User: The target is allantoate amidohydrolase from bacteria.

Target sequence: MLESNGQSIGVVNAIVGQRRYTVTLNGESNHAGTTPMGYRRDTVYAFSRICHQSIEKAKKMGDPLVLTFGKVEPRPNTVNVVPGKTTFTIDCRHTDAAVLRDFTQQLENDMRAICDEMDIGIDIDLWMDEEPVPMNKELVATLTELCESEKTELPGDAQWCRARRANFRASRTNLHDFHSQHQRDQP

Starting minibinder: NVEGMTEKEKALEYFKIPKDAVYELQGYFFYLKAQGWSEKKKRKMLKEKAEELLKIVEDFERAM

This is the structural model for those sequences.
């Protein structure tokens, strides 16, 4: 219900920025039954290290940073072959331009370091680099007042506050007044 | 001309629609501030514009 928690209502003060990548890892395809573990250049394993380390860092950074590895395509994608090529995607978003740039720069550095350690080639294609779009602070305050004055009204009036939170996420600190929309609200 | 676009081009256009809506809403907000109308009237007009722009963004996203 719309008035169930005033803490979940947020007037966003920025359109989230986003950086999107397509990353290609190049190792070596080998027969799974005959290749000793020490000689493998397994691109799925490299991806798993990248994904795990990066998600742990994103969790430590906390809201509103979101990081998603939404597509993973190993090649040849065959049960009995060490995958010598893996292509995957990254979608990273934040409301603060400097935080977004710094986090994704560290992400790129970490990916290169992991791949260097494993003797795996990496091609990093940043193909979407959109900075956050801040809203005027006075406008945000006015919209916030409008949403709060309507919390006790019918659901229809609060619809625009709810429907656009993913794209218009506020860049404010995550106070208790805003927990429920992002603590519990996963894509 | 979305049908002729790559996935990358579609994603870039998708982000442009909410950007344009924010810029228009901010311009309208400043326009209202320059008017001699009551604050109640200005707030009502701002609310209506924000709802109009949100609907445009939602309709575009639904069509994608």
């Amino acid at each position: 219900m719309l008035e169930s928690n005033g803490q979940s209502i947020g007037v966003v003060n920025a359109i989230v920025g986003q950086r999107r990548y397509t990353v290609t890892l190049n190792g070596e395809s080998n027969h799974a039954g005959t290749t000793p573990m020490g000689y493998r250049r397994d691109t799925v394993y490299a991806f798993s290290r990248i994904c795990h380390q990066s998600i742990e860092k994103a969790k430590k950074m906390g809201d509103p940073l979101v990081l998603t590895f939404g597509k993973v395509e190993p090649r040849p994608n065959t049960v009995n072959v060490v995958p010598g090529k893996t292509t995957f995607t990254i979608d990273c978003r934040h409301t603060d331009a400097a935080v977004l740039r710094d986090f994704t720069q560290q992400l790129e550095n970490d990916m290169r370091a992991i791949c260097d350690e494993m003797d795996i080639g990496i091609d990093i294609d940043l193909w979407m680099d959109e900075e956050p779009v801040p809203m005027n602070k006075e406008l945000v305050a006015t919209l916030t007042e409008l949403c709060e004055s309507e919390k006790t009204e019918l659901p229809g009036d609060a619809q625009w506050c709810r429907a656009r939170r993913a794209n218009f996420r506020a860049s404010r600190t995550n106070l208790h007044d805003f927990h429920s929309q992002h603590q519990r609200d996963q894509p | 001309n979305v049908e002729g676009m790559t996935e990358k081009e579609k994603a870039l256009e998708y982000f442009k629609i909410p950007k344009d809506a924010v810029y228009e809403l901010q311009g309208y907000f400043f326009y209202l501030k320059a008017q001699g109308w009551s604050e109640k009237k200005k707030r009502k007009m701002l609310k209506e514009k924000a709802e109009e722009l949100l609907k445009i963004v939602e309709d575009f996203e639904r069509a994608m």

Advisor: All the structures and binding changes discussed here come from computation, not measurement.

User: The first step puts lysine in place of the binder's Leu12. What happens?

Advisor: Predicted binding is essentially unchanged. Leu12, in the first helix, rests against the target's Met128. In a shifted pose, lysine keeps that contact and also reaches Trp127, so its long carbon chain probably substitutes for leucine. The starting design remains the template for further edits.

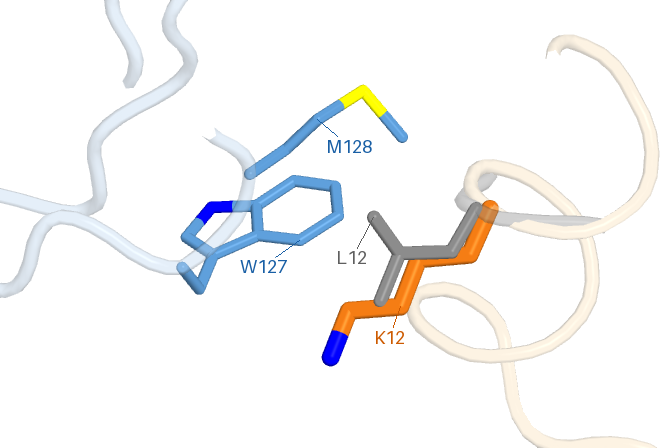
Lysine in place of Leu12 by the target's Trp127 and Met128, with the old side chain gray, the new one orange and target residues blue. Only one of the repeated predictions is pictured each time, with dashes for its possible hydrogen bonds; the text goes by what most predictions agree on, which may be fewer bonds.

User: What about histidine in place of Arg43?

Advisor: That is a predicted loss. From the second helix, Arg43 forms a salt bridge with the target's Glu145 and lies against Leu146. Histidine is shorter and mostly uncharged, so it likely cannot do the same, and the variant has no reliable placement on the target.

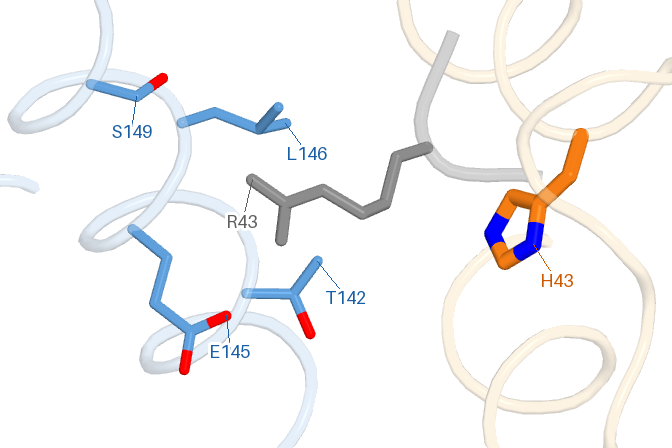
Histidine in place of Arg43, near the target's Glu145 and Leu146.

User: And aspartate in place of Lys8, with isoleucine in place of Arg43?

Advisor: The pair makes a poorer predicted binder. Lys8 normally pairs with the target's Asp125 and leans on Trp127. Aspartate would bring like charges together, while isoleucine cannot form the bridge to Glu145. Either could be responsible, and the binding mode is uncertain.

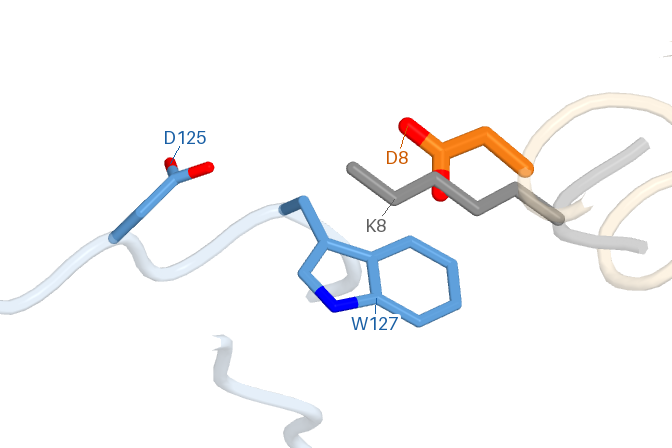
Aspartate in place of Lys8, with the target's Asp125 and Trp127.

User: How does leucine in place of Val57 do, together with proline in place of Glu61?

Advisor: Predicted binding falls. Late in the second helix, Val57 only grazes the target's Arg164, and Glu61 its Asn167. Such faint contacts explain little, and the variant's placement is unclear. Proline may disturb the helix, though the edits cannot be separated.

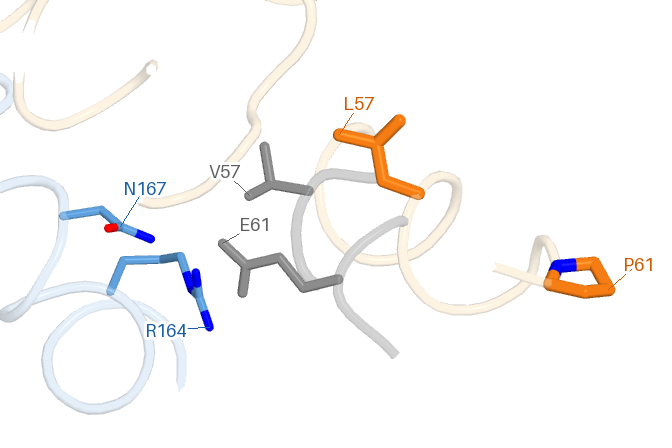
Leucine in place of Val57 and proline in place of Glu61, near the target's Arg164 and Asn167.

User: What does histidine in place of Phe29 do?

Advisor: It gives a predicted loss. Phe29, in the first helix, covers Glu138 and Leu139 on a target helix. No dependable pose emerges for histidine, whose smaller, more polar ring is probably a poorer partner for that leucine.

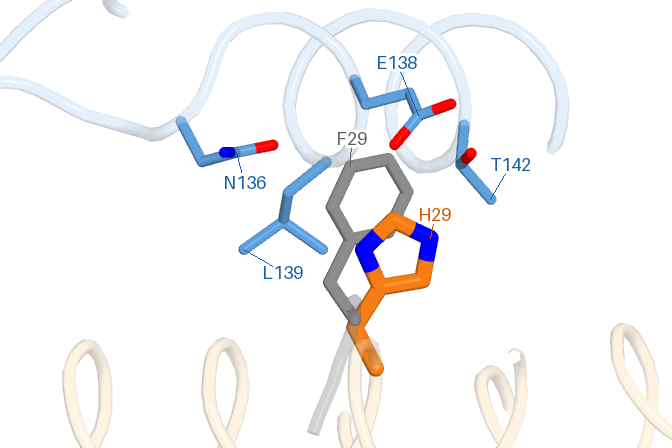
Histidine in place of Phe29, by the target's Glu138 and Leu139.

User: Suppose isoleucine goes in place of Phe30, and histidine in place of Arg43.

Advisor: This is a poorer predicted binder. Phe30 lies against the target's Asn136, but the variant's own contacts are uncertain. Histidine at 43 is unfavorable alone, so this says little about the isoleucine.

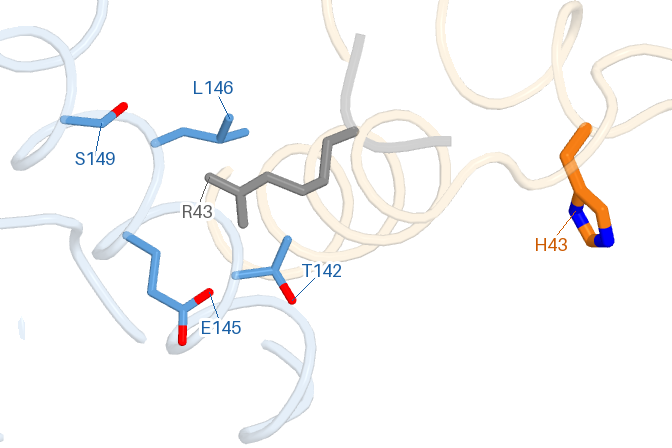
Histidine in place of Arg43, beside the target's Thr142, Glu145 and Leu146.

User: What about phenylalanine in place of Leu25?

Advisor: That is a predicted gain. Leu25, in the first helix, meets the target's Leu139, while the ring also reaches Met135 and Leu143. The binder shifts and its Leu46 loses touch with the target's Thr142, but the wider hydrophobic coverage seems to outweigh that. This becomes the template.

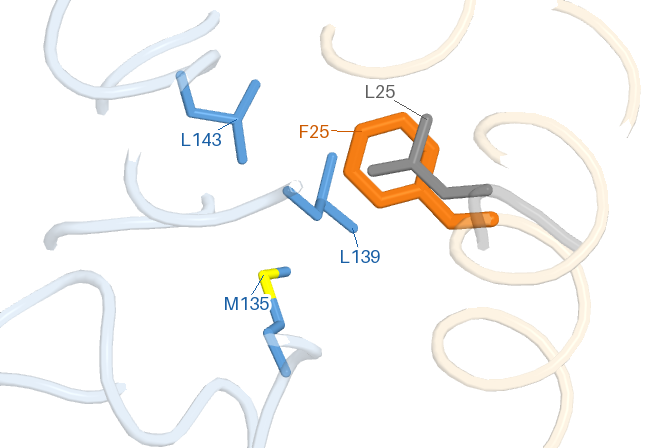
Phenylalanine in place of Leu25, with the target's Met135, Leu139 and Leu143.

User: And tyrosine in place of that Phe25?

Advisor: Tyrosine makes a poorer predicted binder, with no trustworthy pose. Its hydroxyl plausibly finds neither room nor a hydrogen-bond partner among the target's Met135, Leu139 and Leu143. The template keeps Phe25.

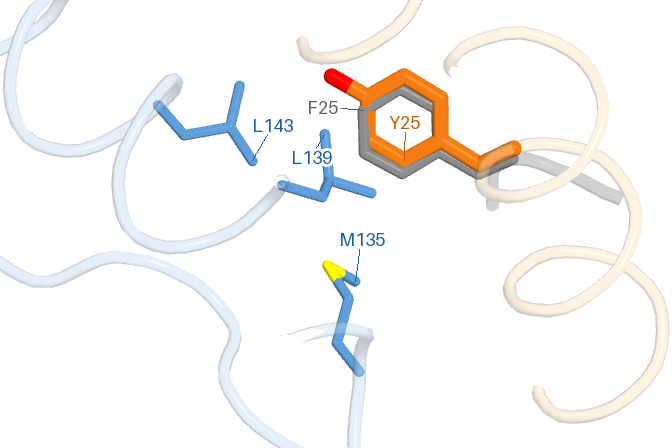
Tyrosine in place of Phe25, by the target's Met135, Leu139 and Leu143.

User: What comes of asparagine in place of Pro18, with serine in place of Gly27?

Advisor: A large predicted gain. Both sit in the first helix. Pro18 rests on the target's Ile15, whereas asparagine only brushes Ile15 and Phe168, and neither glycine nor serine at 27 holds a lasting contact. As the binder resettles, its Phe15 gains the target's Val133 and its Leu54 leaves Gln159.

These contacts hardly explain so large an effect. Proline and glycine both tend to destabilize helices, so replacing them may steady this one, but neither edit can be credited alone. Both enter the template.

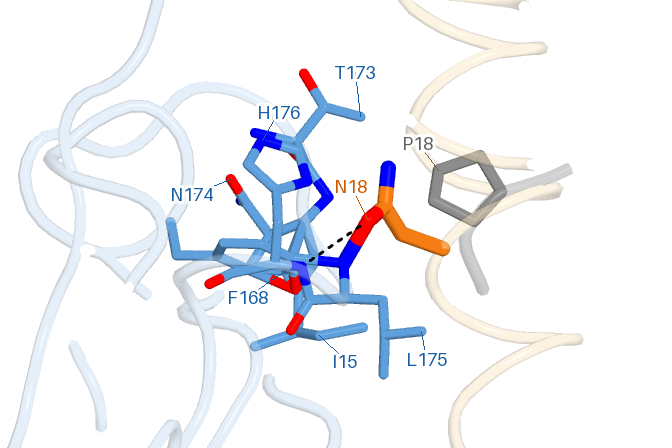
Asparagine in place of Pro18, near the target's Ile15 and Phe168.

User: What if leucine now goes back in place of Phe25?

Advisor: The result is a better predicted binder. In this template the ring touches the target's Leu139 and Leu143 but no longer Met135. Leucine keeps just Leu139, yet the binder moves and its Leu46 regains the target's Thr142. The preferred size at 25 apparently depends on how the rest of the helix sits. Leu25 is carried forward.

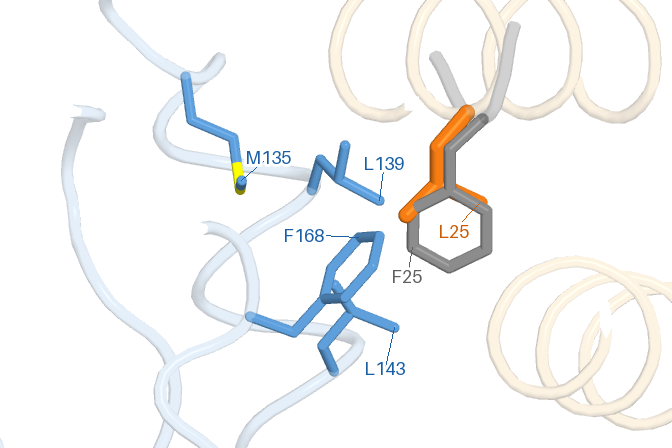
Leucine in place of Phe25, with the target's Met135, Leu139 and Leu143.

User: How about asparagine in place of Leu46?

Advisor: The predicted loss is large. Leu46 reaches from the second helix to the target's Leu139 and Thr142. The variant has no convincing placement, probably because a polar amide is costly to bury against this largely nonpolar surface.

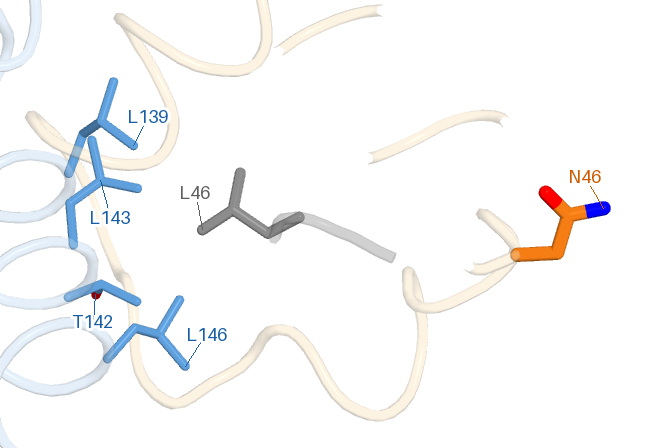
Asparagine in place of Leu46, near the target's Leu139, Thr142, Leu143 and Leu146.

User: And asparagine in place of Val22?

Advisor: Predicted binding weakens. Val22, in the first helix, nestles among Ile15, Val133 and Met135 in the target's loops, and asparagine retains only Ile15. The binder shifts, so its Phe15 meets the target's Gln18 and its Gln26 hydrogen-bonds to the backbone of Pro134, but Leu25 comes off the target's Leu139. The new contacts apparently cannot repay the lost hydrophobic ones.

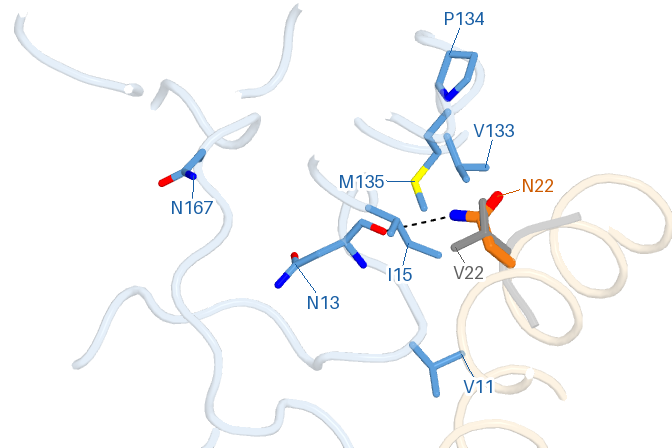
Asparagine in place of Val22, with the target's Ile15, Val133 and Met135.

User: What about methionine in place of Gln26, plus phenylalanine in place of Glu51?

Advisor: Together they give a predicted loss. Gln26 lies against the target's Met135 and Leu139 and hydrogen-bonds to the backbone of Asn136. Methionine touches the same residues without that bond. Glu51, in the second helix, only skims the target's Trp160 in this template, and phenylalanine finds no stable partner. The missing hydrogen bond is a plausible cause, though it is not isolated.

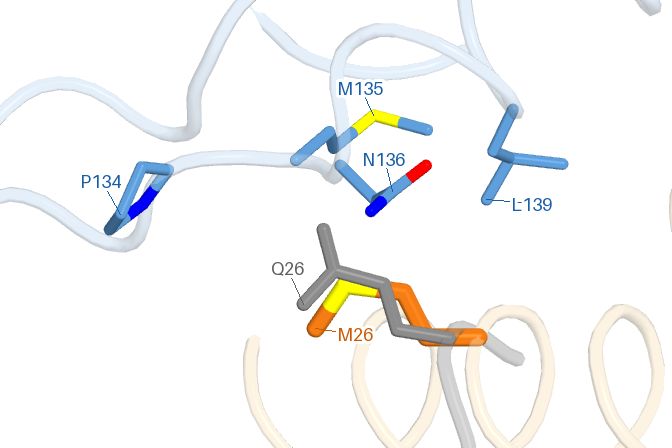
Methionine in place of Gln26, by the target's Met135, Asn136 and Leu139.

User: What happens with valine in place of Leu25 and alanine in place of Phe29?

Advisor: That is a much poorer predicted binder. Leu25 and Phe29 both cover the target's Leu139, with the ring also spanning Glu138 and Thr142. Valine scarcely reaches Met135 and Leu139, and alanine hardly meets Leu139. The pose changes too, pulling the binder's Phe30 off Asn136 and its Lys33 off Glu138. Shrinking both side chains likely hollows out the interface.

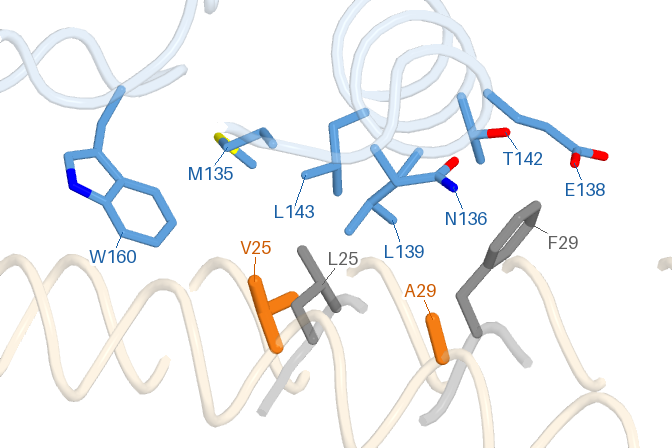
Valine in place of Leu25 and alanine in place of Phe29, around the target's Glu138, Leu139 and Thr142.

User: And leucine in place of Glu51?

Advisor: Predicted binding stays about level, and the template is kept. Glutamate's slight touch on the target's Trp160 goes, and leucine makes no persistent contact. Position 51 seems to contribute little here, which points toward methionine at 26 in the earlier paired loss, although leucine is not phenylalanine.

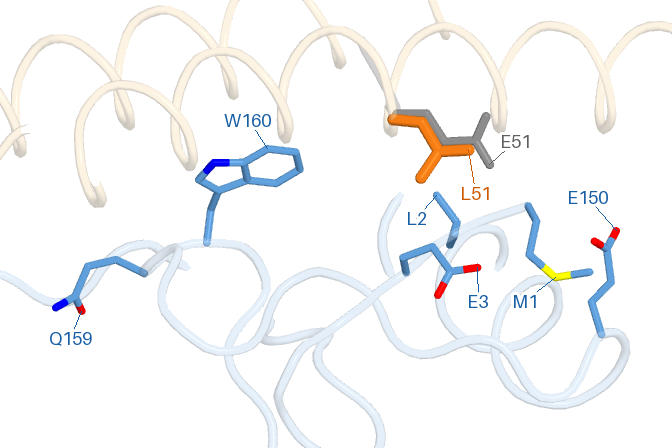
Leucine in place of Glu51, near the target's Gln159 and Trp160.

User: What about isoleucine in place of Lys19, with methionine in place of Tyr23?

Advisor: They bring a large predicted loss. Lys19 and Tyr23, a turn apart in the first helix, both rest on the target's Val133. Isoleucine meets Ile15 instead, methionine has no regular contact, and the binder's Phe15 also slips off Val133 as the pose moves. Uncovering that valine is a likely cause, with each edit's share unknown.

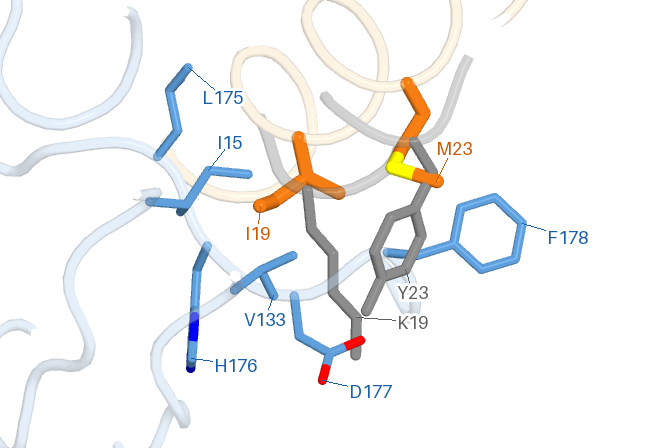
Isoleucine in place of Lys19 and methionine in place of Tyr23, near the target's Ile15 and Val133.

User: Which design is best overall?

Advisor: The template with asparagine in place of Pro18 and serine in place of Gly27, and with the original Leu25 restored. It is a far better predicted binder than the start, and its interface is modelled with confidence.

Final sequence: NVEGMTEKEKALEYFKINKDAVYELQSYFFYLKAQGWSEKKKRKMLKEKAEELLKIVEDFERAM

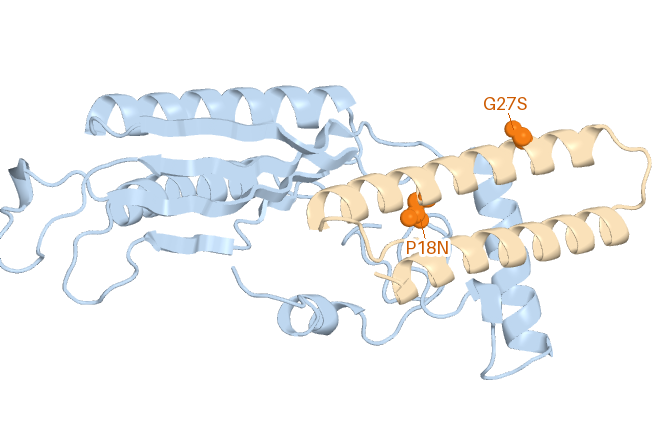
The final complex, with the target pale blue, the binder pale orange and the side chains that differ from the start as orange spheres.

User: What does this target want from a binder?

Advisor: The predictions favor hydrophobic cover for the target's Leu139 and Thr142, supplied by the binder's Leu25, Phe29 and Leu46. Position 25 takes leucine or phenylalanine depending on context, with leucine preferred in the best design. Over the target's loops, they favor a small nonpolar Val22, with Phe15, Lys19 and Tyr23 gathered around Val133, and Gln26 placed to hydrogen-bond to the backbone of Asn136.

At the edges, long, positively charged side chains meet the target's acids: Arg43 with Glu145, Lys8 with Asp125, Lys33 with Glu138 and Lys47 with Glu150. Only Arg43 among these has support from a single edit. Positions 12 and 51 each tolerate the lone substitution tried.

The predictions also favor Asn18 and Ser27 as a pair over proline and glycine within the first helix. They argue against polar groups at 22, 25, 29 and 46, against shrinking 25 and 29 together, and against edits that uncover the target's Val133.